The starting design was a 78-residue minibinder modelled against a helical face of the copper amine oxidase-like N-terminal domain-containing protein from Paenibacillus rigui. All structures were computed, and the effect of each sequence change was inferred from the predicted interface rather than measured.

Target sequence: MIGKVVDGVVDVTVNGNKLNSQAITIDGTSYLPVRDIGNVLGLKVDYDTATGVIVNTPSTDKQDKIKELGEKSREIFEERKKINDTIILPYEIDNGKPKDDDYYGAKKKIDEMTTELNDIYNKLQEISKQK

Starting binder sequence: SVLNIVKMYKQDVEHMAKNKDLTVEAYKDAQRIVKKLKKFIKESKEAKEALKHLRTMYDILKEAYGDEVEDVEFDIDD

Structure prediction before any mutation:
């Protein structure tokens, strides 16, 4: 673009909405600020020095958040499963082993982890309702 | 009790059905737990109730995910 003559300037309409910026035509190619198109289409336009211009749909950001919460819930789910398998199940299946401080401590930890899981599931459901 | 553990997994599946990311893994874990239970709790009322909860979890998965549940066969009604 540097050192080239602008051939023309034209209005741009996107889905019936006229943009605030005009397109510049150089050698038969029209150029428009990507942020203006993004704003009209409801896209998130960002810049990262390593990647350059980044254009995301709102659903892409939502999917990233869902993925993060999902991974955290899987971590908690797996740790709770380990406690059930190694501590709770032996007491529940072994008729001769009286329930002790280890059992009740594990039950308390499982209740806490279940509460944390339910909080994450509620966040995931709330996110799914967002536009 | 062991039945309470299976109920806990059913609650997880019910929550996860609103978010498709997690449901198949919870069912697989619940299925594994019930297989351990059948090893120790043969033809008890508790085992029959646990199997009902597994059936409920499977039905939830089929309704929510359909074809995505193809590898999660439910065959513990024997």

The binder lay on the target through its first two helices. At the centre, its Y9, D12, M16 and D29 surrounded the target's F77, while D12 and D29 formed salt bridges with the target's R80 and K81, respectively. At one end, binder I5 and F40 rested on target L89 and I93; at the other, binder H15, K18 and N19 met target Y121, Q125 and L124. Mutations, always in the binder, were made on the best design so far, termed the reference.

## Round 1: I5V/Y9F

Predicted binding by the I5V/Y9F variant trailed that of the reference. Both mutations trimmed helix 1: valine offered less reach toward the target's L89, and phenylalanine kept the ring that lay against the target's F77 but lacked a hydroxyl. The variant could not be placed reliably, so neither change could be singled out.

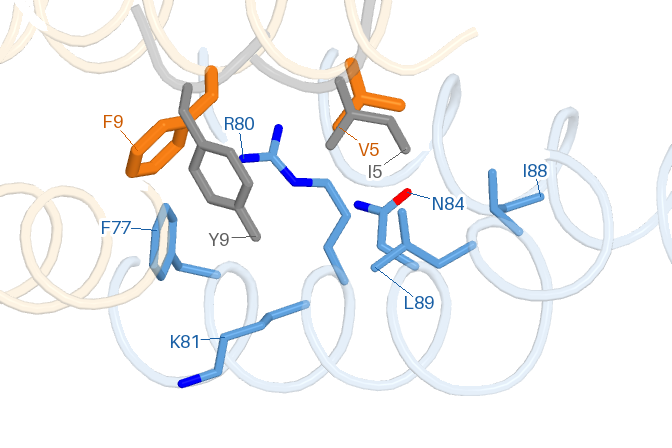
I5V/Y9F overlaid on the reference pose near target F77, N84 and L89, with old side chains gray, new ones orange and target residues blue. These views use one predicted model apiece and draw its polar contacts as dashes; the text goes by what most predictions agree on, which may be fewer bonds.

## Round 2: S1E/L22S/D29S

S1E/L22S/D29S was predicted to reduce affinity, and its pose was uncertain. Serine at position 29 of helix 2 could not supply the charge that had paired with target K81. Glutamate at position 1 also introduced an acid where the binder's backbone had hydrogen-bonded to target E92, possibly causing repulsion. Binder L22 had made no consistent contact.

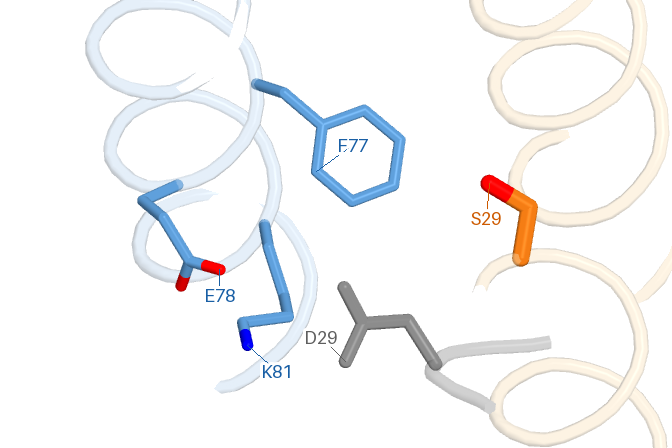
D29S overlaid on the reference pose beside target F77, E78 and K81.

## Round 3: V2R/H15Y/D29W

For V2R/H15Y/D29W, the computed result was a loss of binding relative to the reference. No dependable pose emerged. Tryptophan offered more surface for target F77 but gave up the salt bridge to K81, a plausible cost. In helix 1, tyrosine enlarged the ring facing target Y121, and arginine replaced a valine that had only grazed the target.

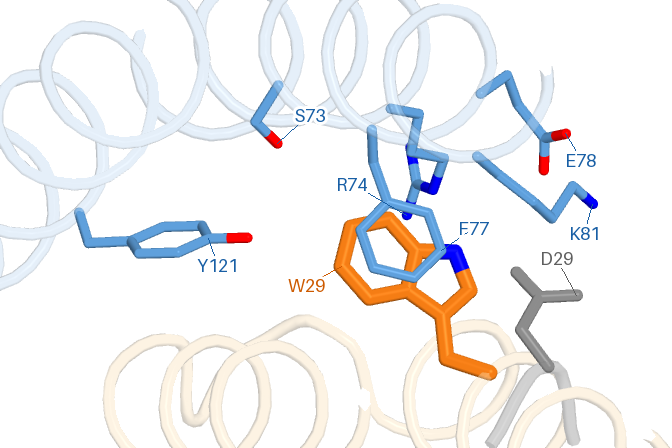
D29W overlaid on the reference pose near target R74, F77, E78 and K81.

## Round 4: I5L/D29E

The predicted consequence of I5L/D29E was greatly strengthened binding, and this variant became the reference. Binder E29 retained the contact with target F77 and the salt bridge to K81, although it remained near the like-charged E78. Binder L5 only brushed target N84 and L89, whereas isoleucine had packed against L89.

Elsewhere, binder L22 gained contacts with target I66 and L124, binder T23 met target Y121, and the unfavourable proximity of binder R32 to target K81 disappeared. The longer acid may have preserved its ion pair while letting the helices settle differently, but the two mutations were not tested separately.

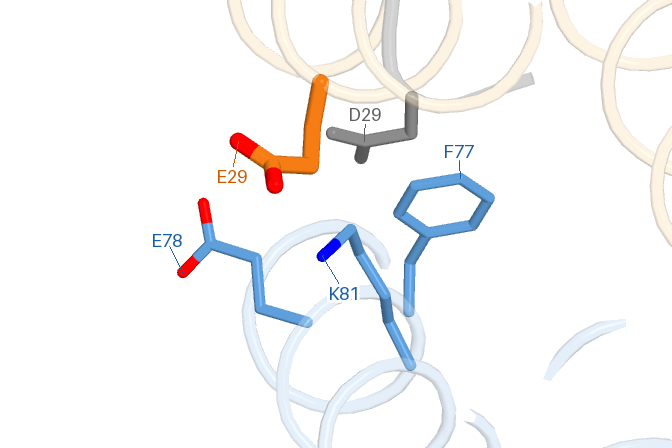
D29E beside target F77, E78 and K81.

## Round 5: S1L/K18L/E29Q

With S1L/K18L/E29Q, modelled binding worsened sharply and the binder's position became uncertain. Glutamine kept the length of E29 without its charge, suggesting that the salt bridge to target K81 was worth more than relief from E78. However, leucines also replaced the binder's terminal serine and a lysine in slight contact with target Q125.

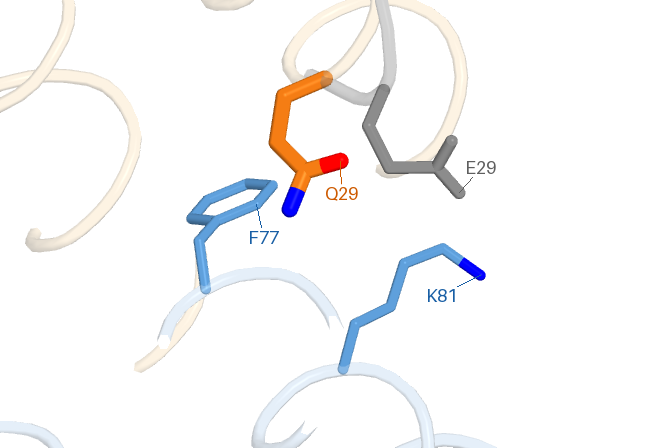
E29Q overlaid on the reference pose beside target F77 and K81.

## Round 6: D12R/L22I

The complex carrying D12R/L22I was expected to be much less stable, and no trustworthy pose was obtained. Arginine in the middle of helix 1 turned the partner of target R80 into a like charge, the most evident liability. Isoleucine also reshaped the side chain that had rested on target I66 and L124.

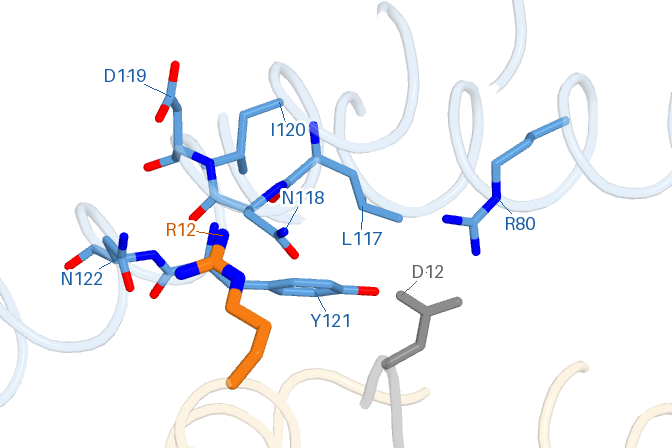
D12R overlaid on the reference pose near target R80, L117 and Y121.

## Round 7: H15Y/N19H/T23M

Predicted binding by H15Y/N19H/T23M fell far below that of the reference. Binder H15 and the loop residue T23 had lain against target Y121, while binder N19 had hydrogen-bonded to the backbone of target Q125. Three larger side chains may have crowded this patch, although the pose was too uncertain to show it.

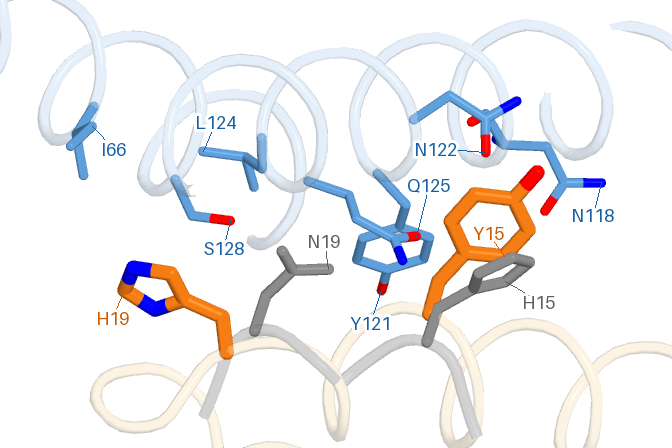
H15Y and N19H overlaid on the reference pose near target Y121, L124 and Q125.

## Round 8: S1Y/D12I

S1Y/D12I was predicted to lower affinity severely, leaving the binding mode unresolved. Isoleucine could in principle pack against target F77, but it deprived R80 of its acidic partner. The contribution of tyrosine was less clear, since binder S1 had bonded to target E92 through its backbone.

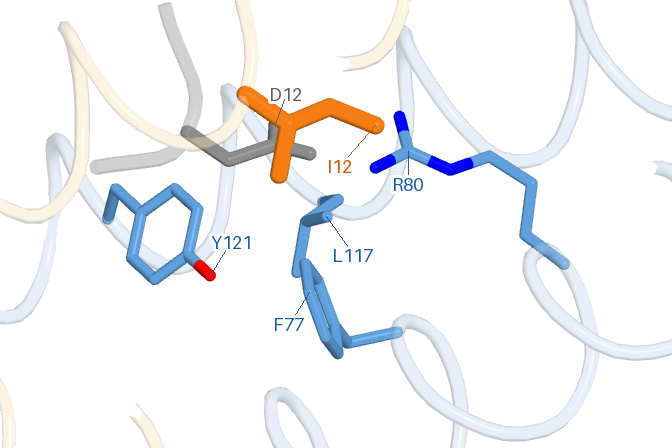
D12I overlaid on the reference pose beside target F77, R80 and Y121.

## Round 9: Y9E/K36Y

For Y9E/K36Y, the computed outcome was a large loss of binding, without a reliable pose. In the reference, binder Y9 both packed against target F77 and hydrogen-bonded to N84, and K36 in helix 2 formed a salt bridge with target D85. Removing the ring from one site and the charge from the other probably sacrificed complementary chemistry.

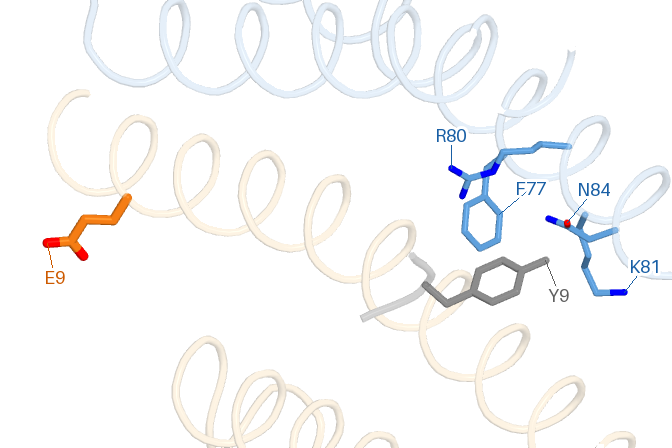
Y9E overlaid on the reference pose among target F77, R80, K81 and N84.

## Round 10: V2A/D12E/M16F

V2A/D12E/M16F greatly weakened predicted binding, and the variant could not be positioned with confidence. Glutamate preserved the charge facing target R80 but lengthened the side chain, while phenylalanine replaced a flexible methionine against target F77. This central site may have had little spare room. Alanine shortened the binder's marginally contacting V2.

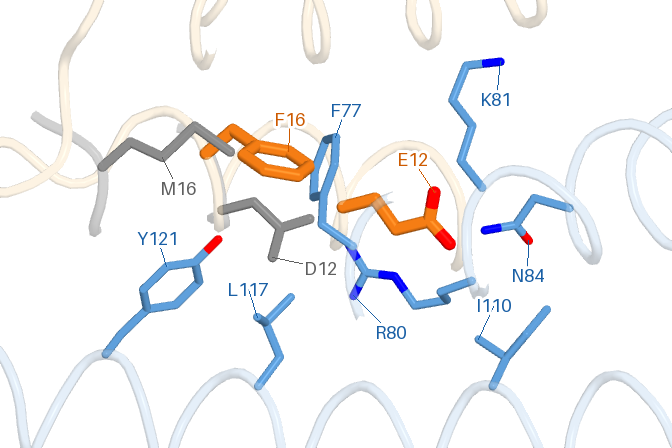
D12E and M16F overlaid on the reference pose near target F77, R80 and Y121.

## Round 11: M8F/L37I/F40L

Under M8F/L37I/F40L, modelled binding deteriorated markedly and the pose was doubtful. Binder M8 had lain along target R80, L37 against target L89, and F40 across target L89 and I93. All three replacements were hydrophobic, suggesting that shape mattered at one or more of these sites.

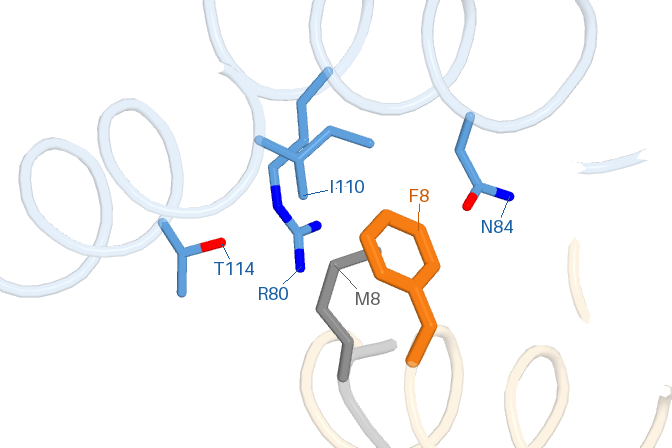
M8F near target R80, N84, I110 and T114.

## Round 12: Q11R/D12P/A30L

With Q11R/D12P/A30L, the complex was expected to be far less stable. Proline removed the acid paired with target R80 and, lacking a backbone NH, probably disturbed helix 1. Binder Q11 and A30 had only skimmed target N118 and F77, respectively, and no credible pose showed how their larger replacements would fit.

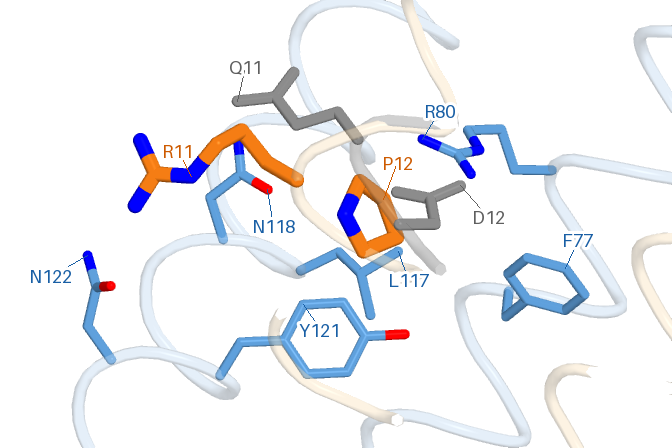
Q11R and D12P overlaid on the reference pose near target F77, R80 and N118.

## Round 13: H15N/I33F

Predicted binding by H15N/I33F lagged far behind the reference. Binder N15 still met target Y121, but F33 in helix 2 made no consistent target contact, whereas isoleucine had packed against F77 and K81. Binder N19 and T23 also lost their packing against target Q125 and Y121, although binder V2 gained a contact with target E92. The ring may have fitted poorly at position 33, but H15N could have contributed.

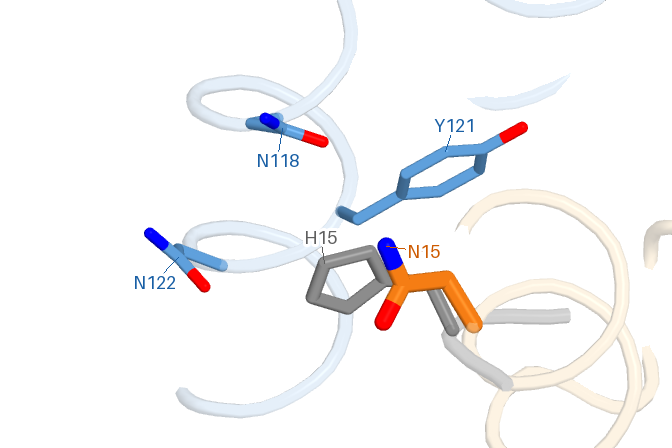
H15N beside target N118, Y121 and N122.

## Round 14: S1K/T23S/E29Y

S1K/T23S/E29Y was computed to reduce affinity substantially and gave no settled pose. Tyrosine, like the earlier uncharged replacements at position 29, could not form a salt bridge with target K81. Serine removed a methyl group near target Y121, and any attraction between the new lysine and target E92 was apparently insufficient to compensate.

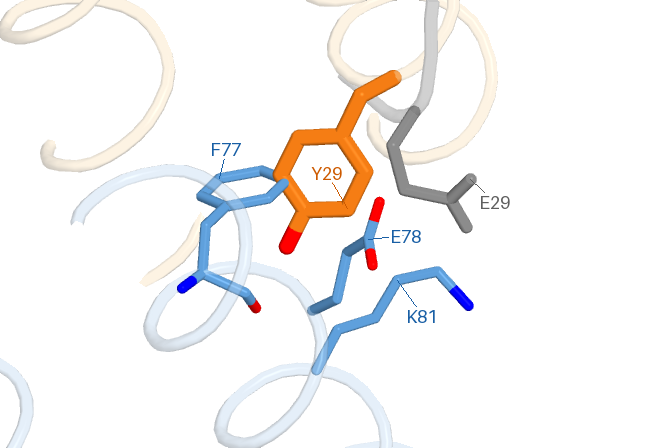
E29Y overlaid on the reference pose beside target F77, E78 and K81.

## Round 15: Q11N/A30I/L37I

The predicted result for Q11N/A30I/L37I was a heavy loss of binding, with an uncertain pose. Only binder L37 had made substantial contact, with target L89; Q11 and A30 had lightly touched target N118 and F77. Two β-branched isoleucines may have strained helix 2, but the contacts did not establish a cause.

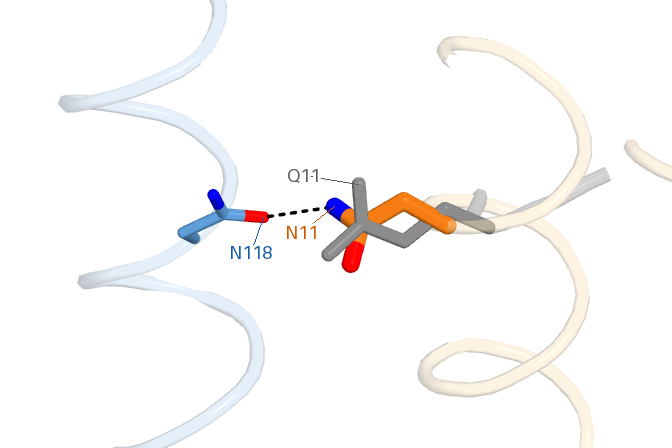
Q11N beside target N118.

## Round 16: V2L/K18R/E25S

V2L/K18R/E25S strengthened predicted binding, and the variant became the reference. Binder L2 packed against target E92, which valine had only grazed, plausibly through its greater reach. Binder R18 and the loop residue S25 remained in marginal contact with target Q125 and R74, like their predecessors. Binder A26 gained packing against target F77, while the contacts of binder L22 with target I66 and binder T23 with target Y121 were lost. The gain could not be assigned to one mutation.

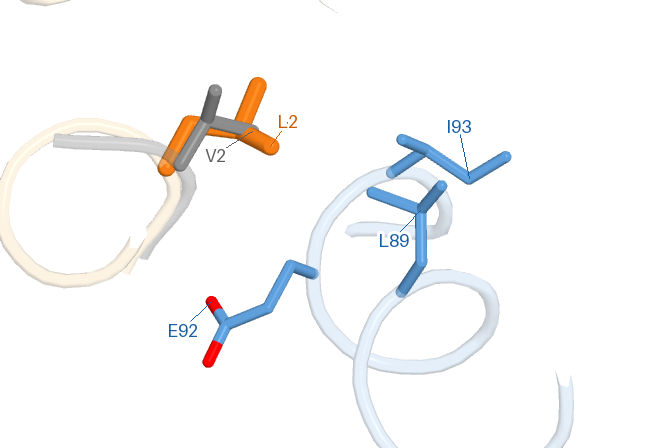
V2L beside target L89, E92 and I93.

## Round 17: Y9F/R18V/A30N

With Y9F/R18V/A30N, modelled binding worsened considerably and no reliable placement was found. Phenylalanine lacked the hydroxyl for hydrogen bonding to target N84, consistent with the earlier losses involving Y9. Valine, a poorer helix former, replaced arginine near target Q125, and asparagine brought a polar group close to target F77; either could have added to the loss.

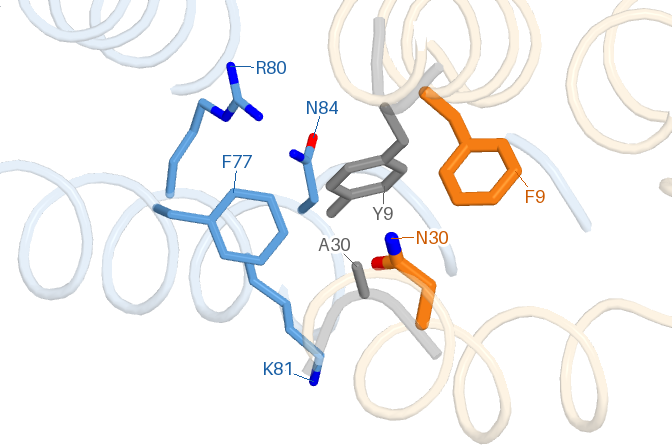
Y9F and A30N overlaid on the reference pose near target F77, K81 and N84.

## The resulting design

The best design was that of round 16, carrying V2L/I5L/K18R/E25S/D29E. It had a confidently modelled interface and was predicted to bind far better than the starting design.

Final binder sequence: SLLNLVKMYKQDVEHMARNKDLTVSAYKEAQRIVKKLKKFIKESKEAKEALKHLRTMYDILKEAYGDEVEDVEFDIDD

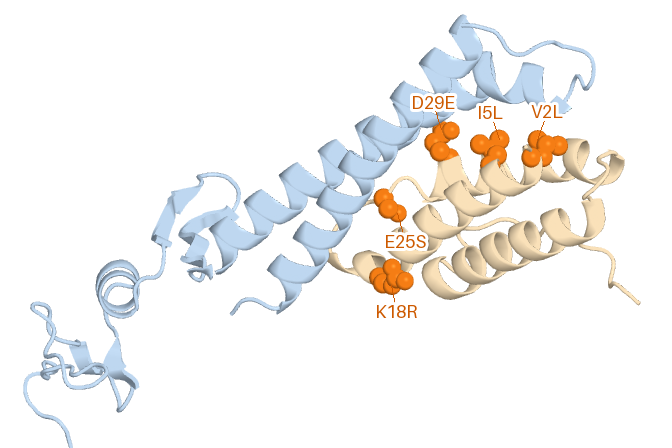
The final complex, with the target pale blue, the binder pale orange and side chains differing from the start as orange spheres.

## What the target asks of a binder

The predictions favoured close packing around the target's F77, supplied by binder Y9, D12, M16, A26, E29 and I33, together with complementary charges: aspartate at binder position 12 for target R80, glutamate at 29 for K81, and lysine at 36 for D85. Tyrosine suited position 9, where it also hydrogen-bonded to target N84, and binder M8 lay along target R80.

At one end, the favoured arrangement placed leucines at binder positions 2 and 5 against target E92 and N84, with binder L37 and F40 covering the target's L89/I93 patch. At the other, binder H15 met target Y121, binder N19 hydrogen-bonded to target Q125, and binder L22 rested on target L124 and S128.

The predictions disfavoured variants that replaced D12 or Y9, removed the acid at 29, enlarged A30, or put phenylalanine at 8, 16 or 33. Because every round combined mutations, these preferences remained inferences, but they pointed toward keeping the central salt bridges and making modest changes in side-chain length and shape.